Editing a nanobody against a histidine kinase

The target was a histidine kinase from Thermoproteota, possibly a single domain of it: MSSPALVTSTDTPLKDVVKLMWDEKVGSVLVVDEEGKLVGIVTERDVVYAASRALIEKGRASSVMAKNVISVGPEEPLMEAVEKMRSHNISHLPVVEGGRPVGVVSMRDLTGVASSLLKVLLSIEET

The starting nanobody, numbered sequentially along its chain, was: DVQLQASGGGSVQAGGSLRLSCVASQNINPYALRGWYRQVPGSQRERVALIQGDTIEYAGSVEGRFTISRDNAKNSIYLQMNNLKPEDSAVYYCRALYRGDYWGQGTQVTVSS

Modelled complex:
């Protein structure tokens, strides 16, 4: 279970990354190199850090991105993705194939799944 | 899915000009169009001209000769190539970064001496 990820390059001005996150209603943007390989992630937490250091206007995606990106493959079980997110205290987990981003799993997405399951269970009791 | 259509390549004598176009499908934000790269067989793709927000960057080898521009209404970017040299011969690719990393199919530019 994953959403299409927004992707940008390392030299994207951070102000444009922030505008993209706002306009697209996303909590993260994946950063790729010139070969399309995943090299980082910028999250809302990183944007807050950047604002606290006056980096929004002069920085780039690479100025604030997390470089040691924890990821999963597209065939890995959902529970492994959840455990990685929990154990590393991250809310966005890139899905990577051959070094290239193919998606992202977010805690917001997982919250939606949990809510849907609860609704099904409640509807079963009504019958 | 996003489709990028690159065109405008061809053969030209040294000193000539060409204008490349890259048109993106309407399901992409026009500011997602990143710019132009080129590749000679046996080499990695290299940056030619990039456009991002308010920033335009050119490879040193083309600065002053090439001009990148964007037309948001047509969901397009262009590369005006003037004073072409044989070393500019390559396949030129456009790139977009949005809900993925997308490349056009490429357009061949051949500059004869």
């Amino acid at each position: 279970m994953s959403s299409p990820a927004l992707v940008t390059s390392t030299d994207t001005p951070l102000k444009d990354v922030v505008k993209l996150m706002w306009d697209e209603k996303v909590g993260s943007v994946l950063v790729v190199d010139e070969e399309g390989k995943l090299v980082g992630i910028v999250t809302e937490r990183d944007v807050v850090y950047a604002a606290s250091r006056a980096l929004i206007e002069k920085g780039r995606a690479s100025s604030v991105m997390a470089k040691n990106v924890i990821s999963v493959g597209p065939e890995e079980p959902l529970m492994e993705a959840v455990e990685k997110m929990r154990s590393h205290n991250i809310s966005h987990l890139p899905v990577v194939e051959g070094g290239r981003p193919v998606g992202v799993v977010s805690m917001r997405d997982l919250t939606g799944v949990a809510s849907s399951l609860l609704k099904v269970l409640l509807s079963i009791e009504e019958t | 899915d996003v489709q990028l259509q690159a065109s405008g390549g061809g053969s030209v004598q040294a000193g000539g000009s060409l204008r490349l176009s890259c048109v993106a499908s309407q399901n992409i934000n026009p500011y997602a169009l990143r710019g132009w790269y080129r590749q000679v067989p046996g080499s990695q793709r290299e940056r030619v001209a990039l456009i991002q927000g308010d920033t335009i960057e050119y490879a040193g080898s083309v600065e002053g000769r090439f001009t990148i521009s964007r037309d948001n209404a047509k969901n397009s970017i262009y590369l005006q190539m003037n004073n072409l040299k044989p070393e500019d011969s390559a396949v030129y690719y456009c790139r977009a970064l949005y809900r993925g990393d997308y490349w056009g199919q490429g357009t061949q530019v051949t500059v004869s001496s």

Every structure and every effect on binding described here was computed, not measured.

The first step, N29R/Q52I, ranked about level with the starting design. In the binder's CDR1, N29 had only grazed target E24, whereas arginine formed a salt bridge with it. In CDR2, Q52 had rested against target T12 and P13, and isoleucine kept only T12. Binder R34 also lost its bonds to target S9 and D11, and binder R95 its salt bridge to target E34. Gains and losses may have cancelled, and the starting design remained the running best.

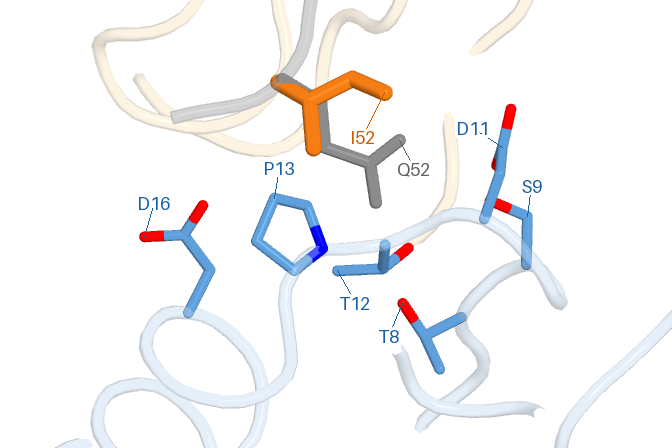
Q52I near target T12 and P13, with the old side chain in gray, the new one in orange and target residues in blue. Here and below, any dashes link polar atoms that lie close in one sampled model; a bond that most other predictions lack is treated as absent in the text.

Q52K/R95V made the nanobody far less likely to bind, by the model. The variant could not be placed reliably on the target. R95, in CDR3, had hydrogen-bonded to the backbone of target D33 and paired with the charge of E34, neither of which a valine side chain can do. Lysine also brought a new charge to the site near target T12 and P13. Either edit could have been responsible, and both were dropped.

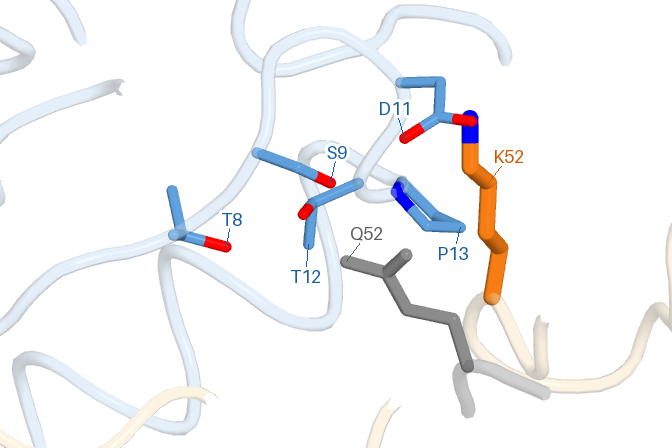
Q52K near target T12 and P13, with the variant laid onto the earlier design's pose.

R99L, made alone, was predicted to weaken binding greatly and was discarded. This CDR3 arginine had lain against target P4 and L6, hydrogen-bonded to the P4 backbone and formed a salt bridge with E24. With leucine, no dependable pose emerged. Leucine is shorter and has no polar group, so hydrophobic contact alone was probably not enough here.

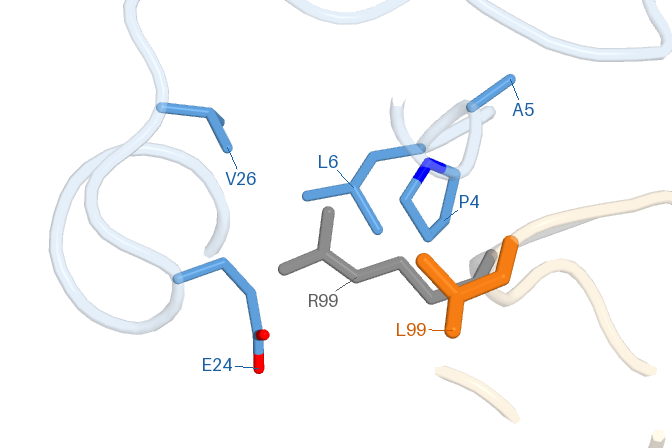
R99L beside target P4, L6 and E24.

Y31F left predicted binding essentially unchanged. The CDR1 tyrosine had made no consistent contact, while phenylalanine settled against target K19. The long hydrocarbon stem of a lysine can support an aromatic ring, but this contact brought no evident benefit, and the edit was not kept at this step.

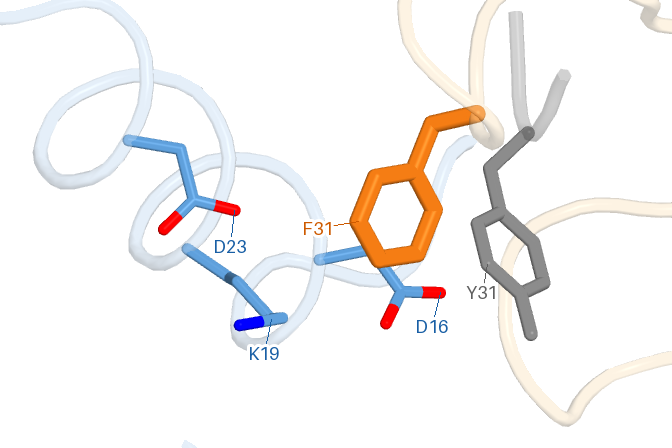
Y31F near target D16, K19 and D23.

With L50I in CDR2, the design again ranked about the same. Leucine had only brushed target D11, and isoleucine found no stable partner. The salt bridge from binder R34 to target D11 disappeared as well, suggesting that little depended on it. The starting design stayed in place.

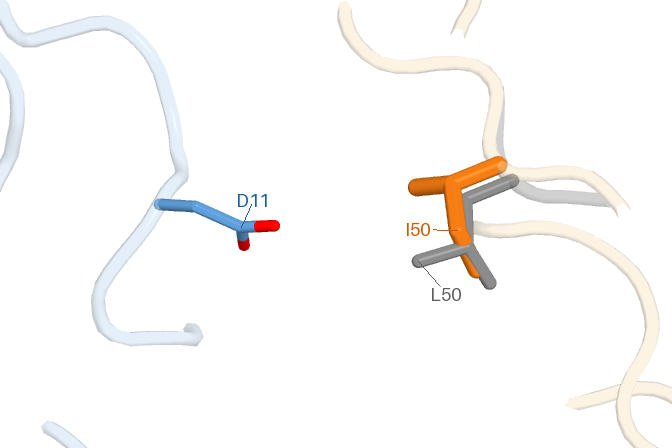
L50I near target D11.

The next step, Y31F/Y98F, was predicted to strengthen binding, and it became the running best. F31 now lay along target helix residues D16, K19 and L20. In CDR3, F98 gave up the tyrosine's hydrogen bond to target E24, but kept its packing with L6 and E24 and its backbone hydrogen bond to V7, and also reached L20. Elsewhere, binder R34 lost its salt bridge to target D11, and binder R99 its packing with P4. Since Y31F alone had been neutral, the gain presumably came from Y98F or from the pair, whose rings both met the hydrophobic L20.

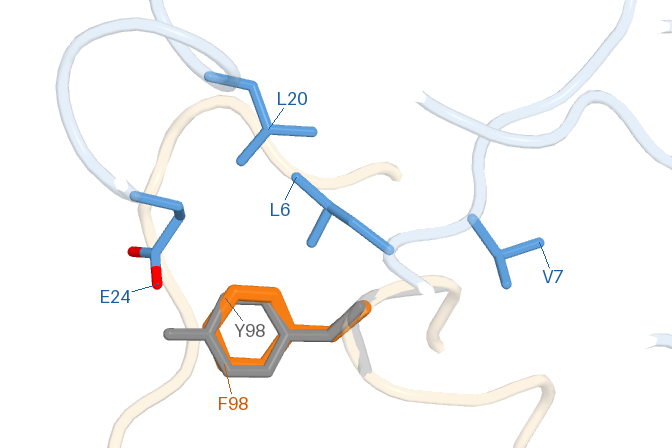
Y98F among target L6, V7, L20 and E24.

F98Y/R99Y ranked higher still. Restoring Y98 traded the contact with target L20 for the hydrogen bond to E24. R99 had touched target L6 and formed a salt bridge with E24, while Y99 spread across P4, A5, L6 and E24 and hydrogen-bonded to E24. The bridge from binder R34 to target D11 also returned. Unlike the earlier leucine, tyrosine offered both a broad surface and a polar tip, which may explain why it could replace arginine, although the two edits were not tested separately. The running best now carried Y31F and R99Y.

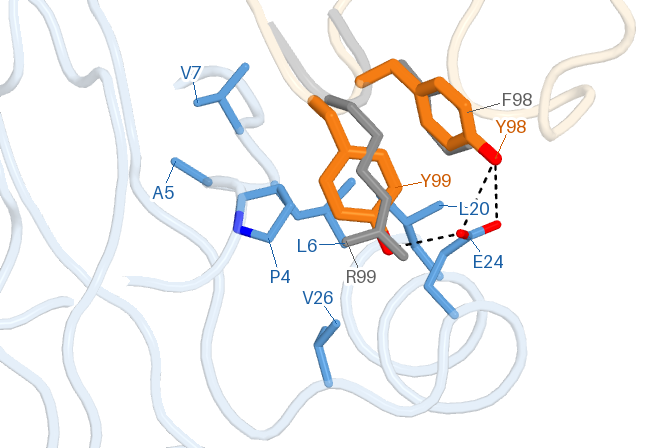
R99Y and F98Y beside target P4, A5, L6, V7, L20 and E24.

L97I/Y98F was predicted to diminish binding sharply, and neither edit was retained. Binder L97 had lain along the target strand formed by V7, T8 and S9, next to the backbone hydrogen bond from Y98, but the variant had no trustworthy pose. F98 had been acceptable earlier, albeit beside R99, so suspicion fell more on isoleucine. Its branch sits close to the backbone and might have fitted poorly against the strand.

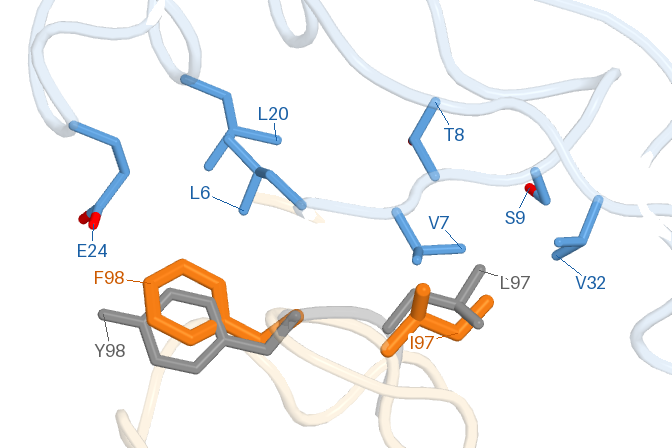
Y98F and L97I near target L6, V7, T8, S9, L20, E24 and V32.

L50M/G100M ranked lower than the running best and was set aside. M50 lost the faint contact that leucine had made with target D11. In CDR3, G100 had skimmed target A5 and V7, and methionine skimmed only A5. These small differences did not explain the decline, though replacing glycine may have restricted the loop's shape.

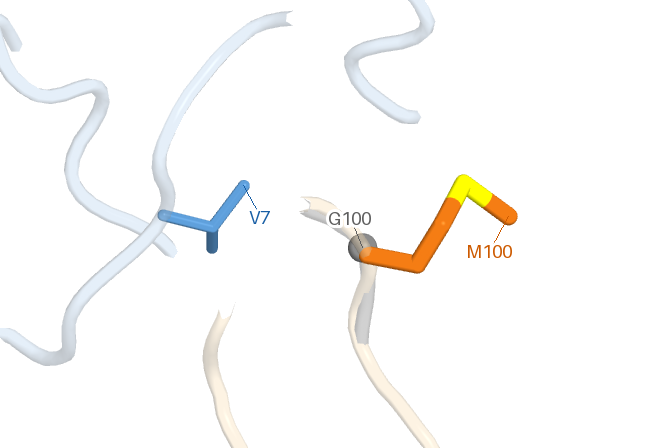
G100M near target V7.

By the model, R95F/Y99M was much less likely to bind, so it too was dropped. Its position on the target was uncertain. Phenylalanine could not reproduce the bonds from R95 to target D33 and E34, and methionine lacked both the ring that had covered target P4 to L6 and the hydroxyl that had reached E24. Both edits removed polar partners of target glutamates, and their shares of the loss could not be separated.

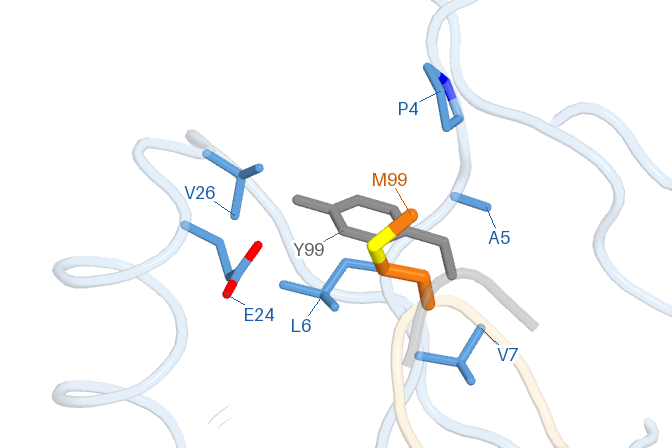
Y99M near target P4, A5, L6 and E24, with the variant laid onto the earlier design's pose.

A large drop in predicted binding followed R34D/T55Y, leaving the running best unchanged. In CDR1, R34 had bonded to target S9 and D11, and in CDR2, T55 had rested on target P13. The model offered no convincing placement for the variant. Aspartate would put a negative charge near D11, which could cost more than merely losing a salt bridge, and tyrosine may have been too bulky beside P13.

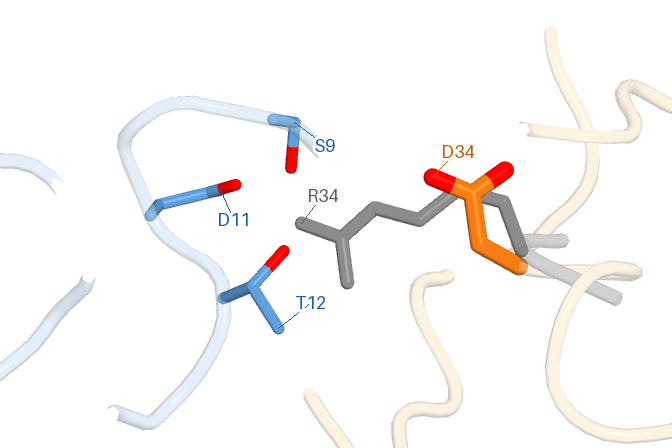
R34D near target S9, D11 and T12, with the variant laid onto the earlier design's pose.

The single CDR1 edit L33F was predicted to boost binding and was carried forward. Leucine had made no lasting contact, whereas the larger ring reached target S9. Binder F31 gained packing with target L20, binder Q52 gained a hydrogen bond to target T12, and binder E57 no longer sat close to the like charge of target D11. Binder R34 lost its bonds to S9 and D11, evidently an affordable loss. The ring may have filled a gap and let the neighbouring loops settle more favorably.

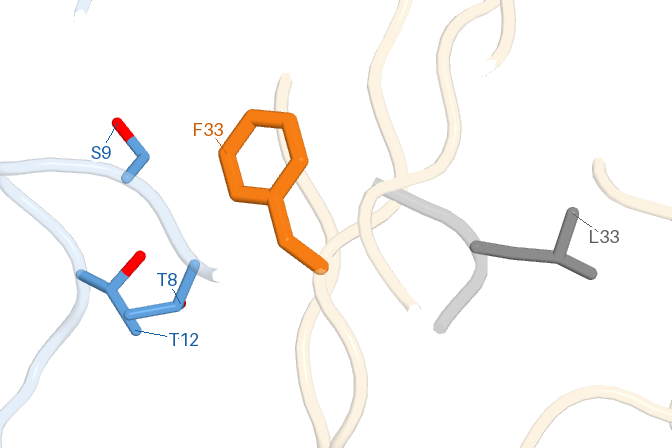
L33F near target T8, S9 and T12, with the old binder laid onto the new pose.

Y98H/Y99N ranked far below this new running best and was not kept. The nanobody adopted a different pose, in which H98 made backbone hydrogen bonding contact with target S9 and T12, and N99 was only loosely near D11, T12 and P13. The tyrosines' contacts with target L6, V7 and E24 were gone. Smaller polar side chains apparently could not hold CDR3 on that partly hydrophobic patch.

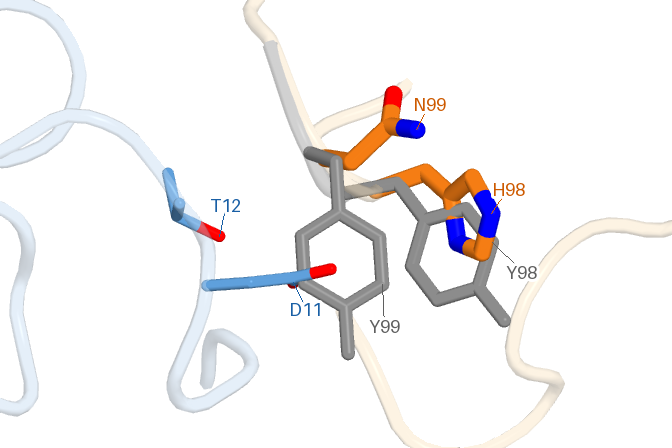
Y98H and Y99N with target D11 and T12, the old binder laid onto the new pose.

F31L made no appreciable difference to predicted binding. Leucine kept the ring's contacts with target K19 and L20 and added D23, while binder Q52 lost its packing against target T12. Aromatic character therefore seemed unnecessary on this helix face. With nothing gained, F31 stayed.

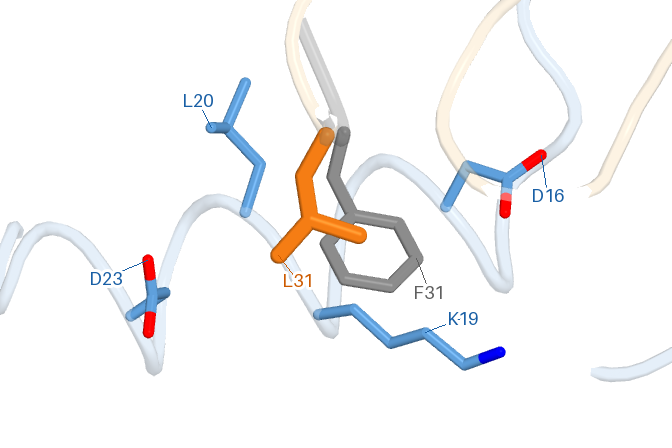
F31L alongside target D16, K19, L20 and D23.

G53P/Y98G was predicted to weaken binding severely and was rejected. The pose shifted, taking position 53 in CDR2 from the fringe of target D16 to the fringes of V7 and G36. G98 made a backbone hydrogen bond to target T12 in place of the tyrosine's contacts with L6, V7 and E24. Binder N29 lost its hold on target L20 and D23, and binder F33 left S9. Removing the ring plausibly unseated CDR3, but the rigid proline could also have distorted CDR2.

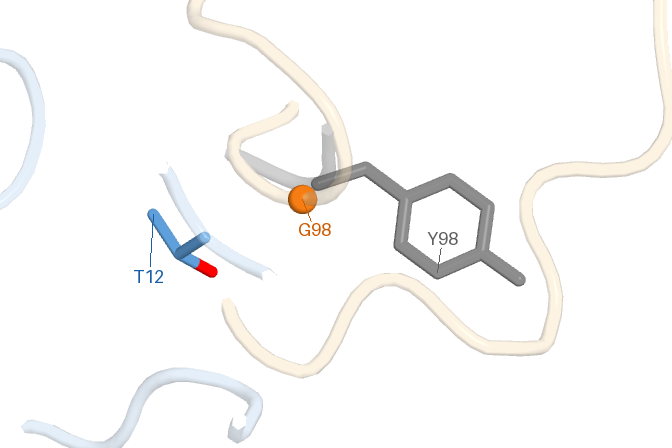
Y98G near target T12, with the old binder laid onto the new pose.

F31W/L97I also ranked much lower and was abandoned. Tryptophan retained target K19 and L20 and added D16, and isoleucine met the same target residues as leucine had: V7, T8, S9 and V32. The contacts thus gave no explanation. L97I had now appeared in two poor variants, hinting that side-chain shape mattered there, but it was never tried alone and the bulkier W31 may have contributed.

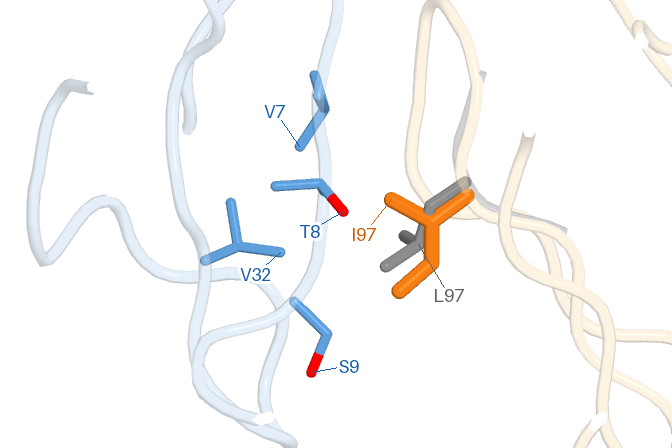
L97I against target V7, T8, S9 and V32.

L97Q/Y98L was predicted to diminish binding substantially, and the running best stood. Q97 kept target V7 and T8 and hydrogen-bonded to the side chain and backbone of S9, but lost the hydrophobic V32. L98 preserved the packing with target L6 and E24 and the backbone bond to V7, though not the hydrogen bond to E24. Binder Y37 also lost its packing with target E34. The new hydrogen bonds apparently did not make up for the fit of leucine at 97, the ring at 98, or both.

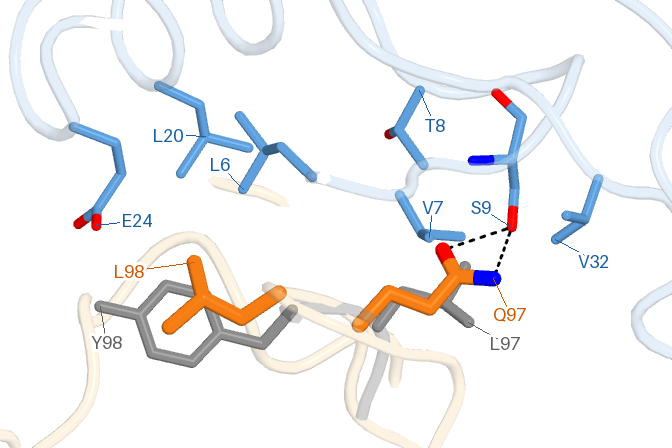
L97Q and Y98L among target L6, V7, T8, S9, L20, E24 and V32.

The best design overall carried Y31F/L33F/R99Y. It ranked far higher than the start and had a confidently predicted interface. Its sequence was: DVQLQASGGGSVQAGGSLRLSCVASQNINPFAFRGWYRQVPGSQRERVALIQGDTIEYAGSVEGRFTISRDNAKNSIYLQMNNLKPEDSAVYYCRALYYGDYWGQGTQVTVSS

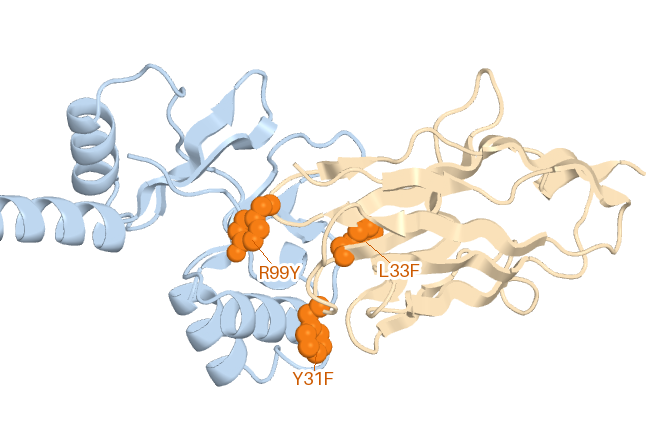
The whole final complex, with the target in pale blue, the binder in pale orange and the side chains that differ from the start as orange spheres.

For this target, the predictions favored a CDR3 lying along residues P4 to S9. Binder position 97 did best as leucine, against the strand and target V32. Position 98 favored tyrosine or phenylalanine over target L6, with its backbone bonded to V7. Position 99 favored a large side chain with a polar tip able to reach target E24, with tyrosine in the best design. Binder R95, together with framework residues Y37 and R47, engaged target E34, and both variants that replaced R95 fared badly.

Around this core, the predictions favored phenylalanine at binder position 33 against target S9, and accepted phenylalanine or leucine at 31 against K19 and L20. Polar binder residues completed the rim, with N29 bonding to target D23 and E24, Q52 to T12, T55 to D16 and E57 to R60. The clearest edit to avoid was leucine at 99. On the weaker evidence of paired edits, the predictions also argued against nonpolar residues at 95, isoleucine or glutamine at 97, small or aliphatic residues at 98, methionine or asparagine at 99, and an acidic side chain facing target D11.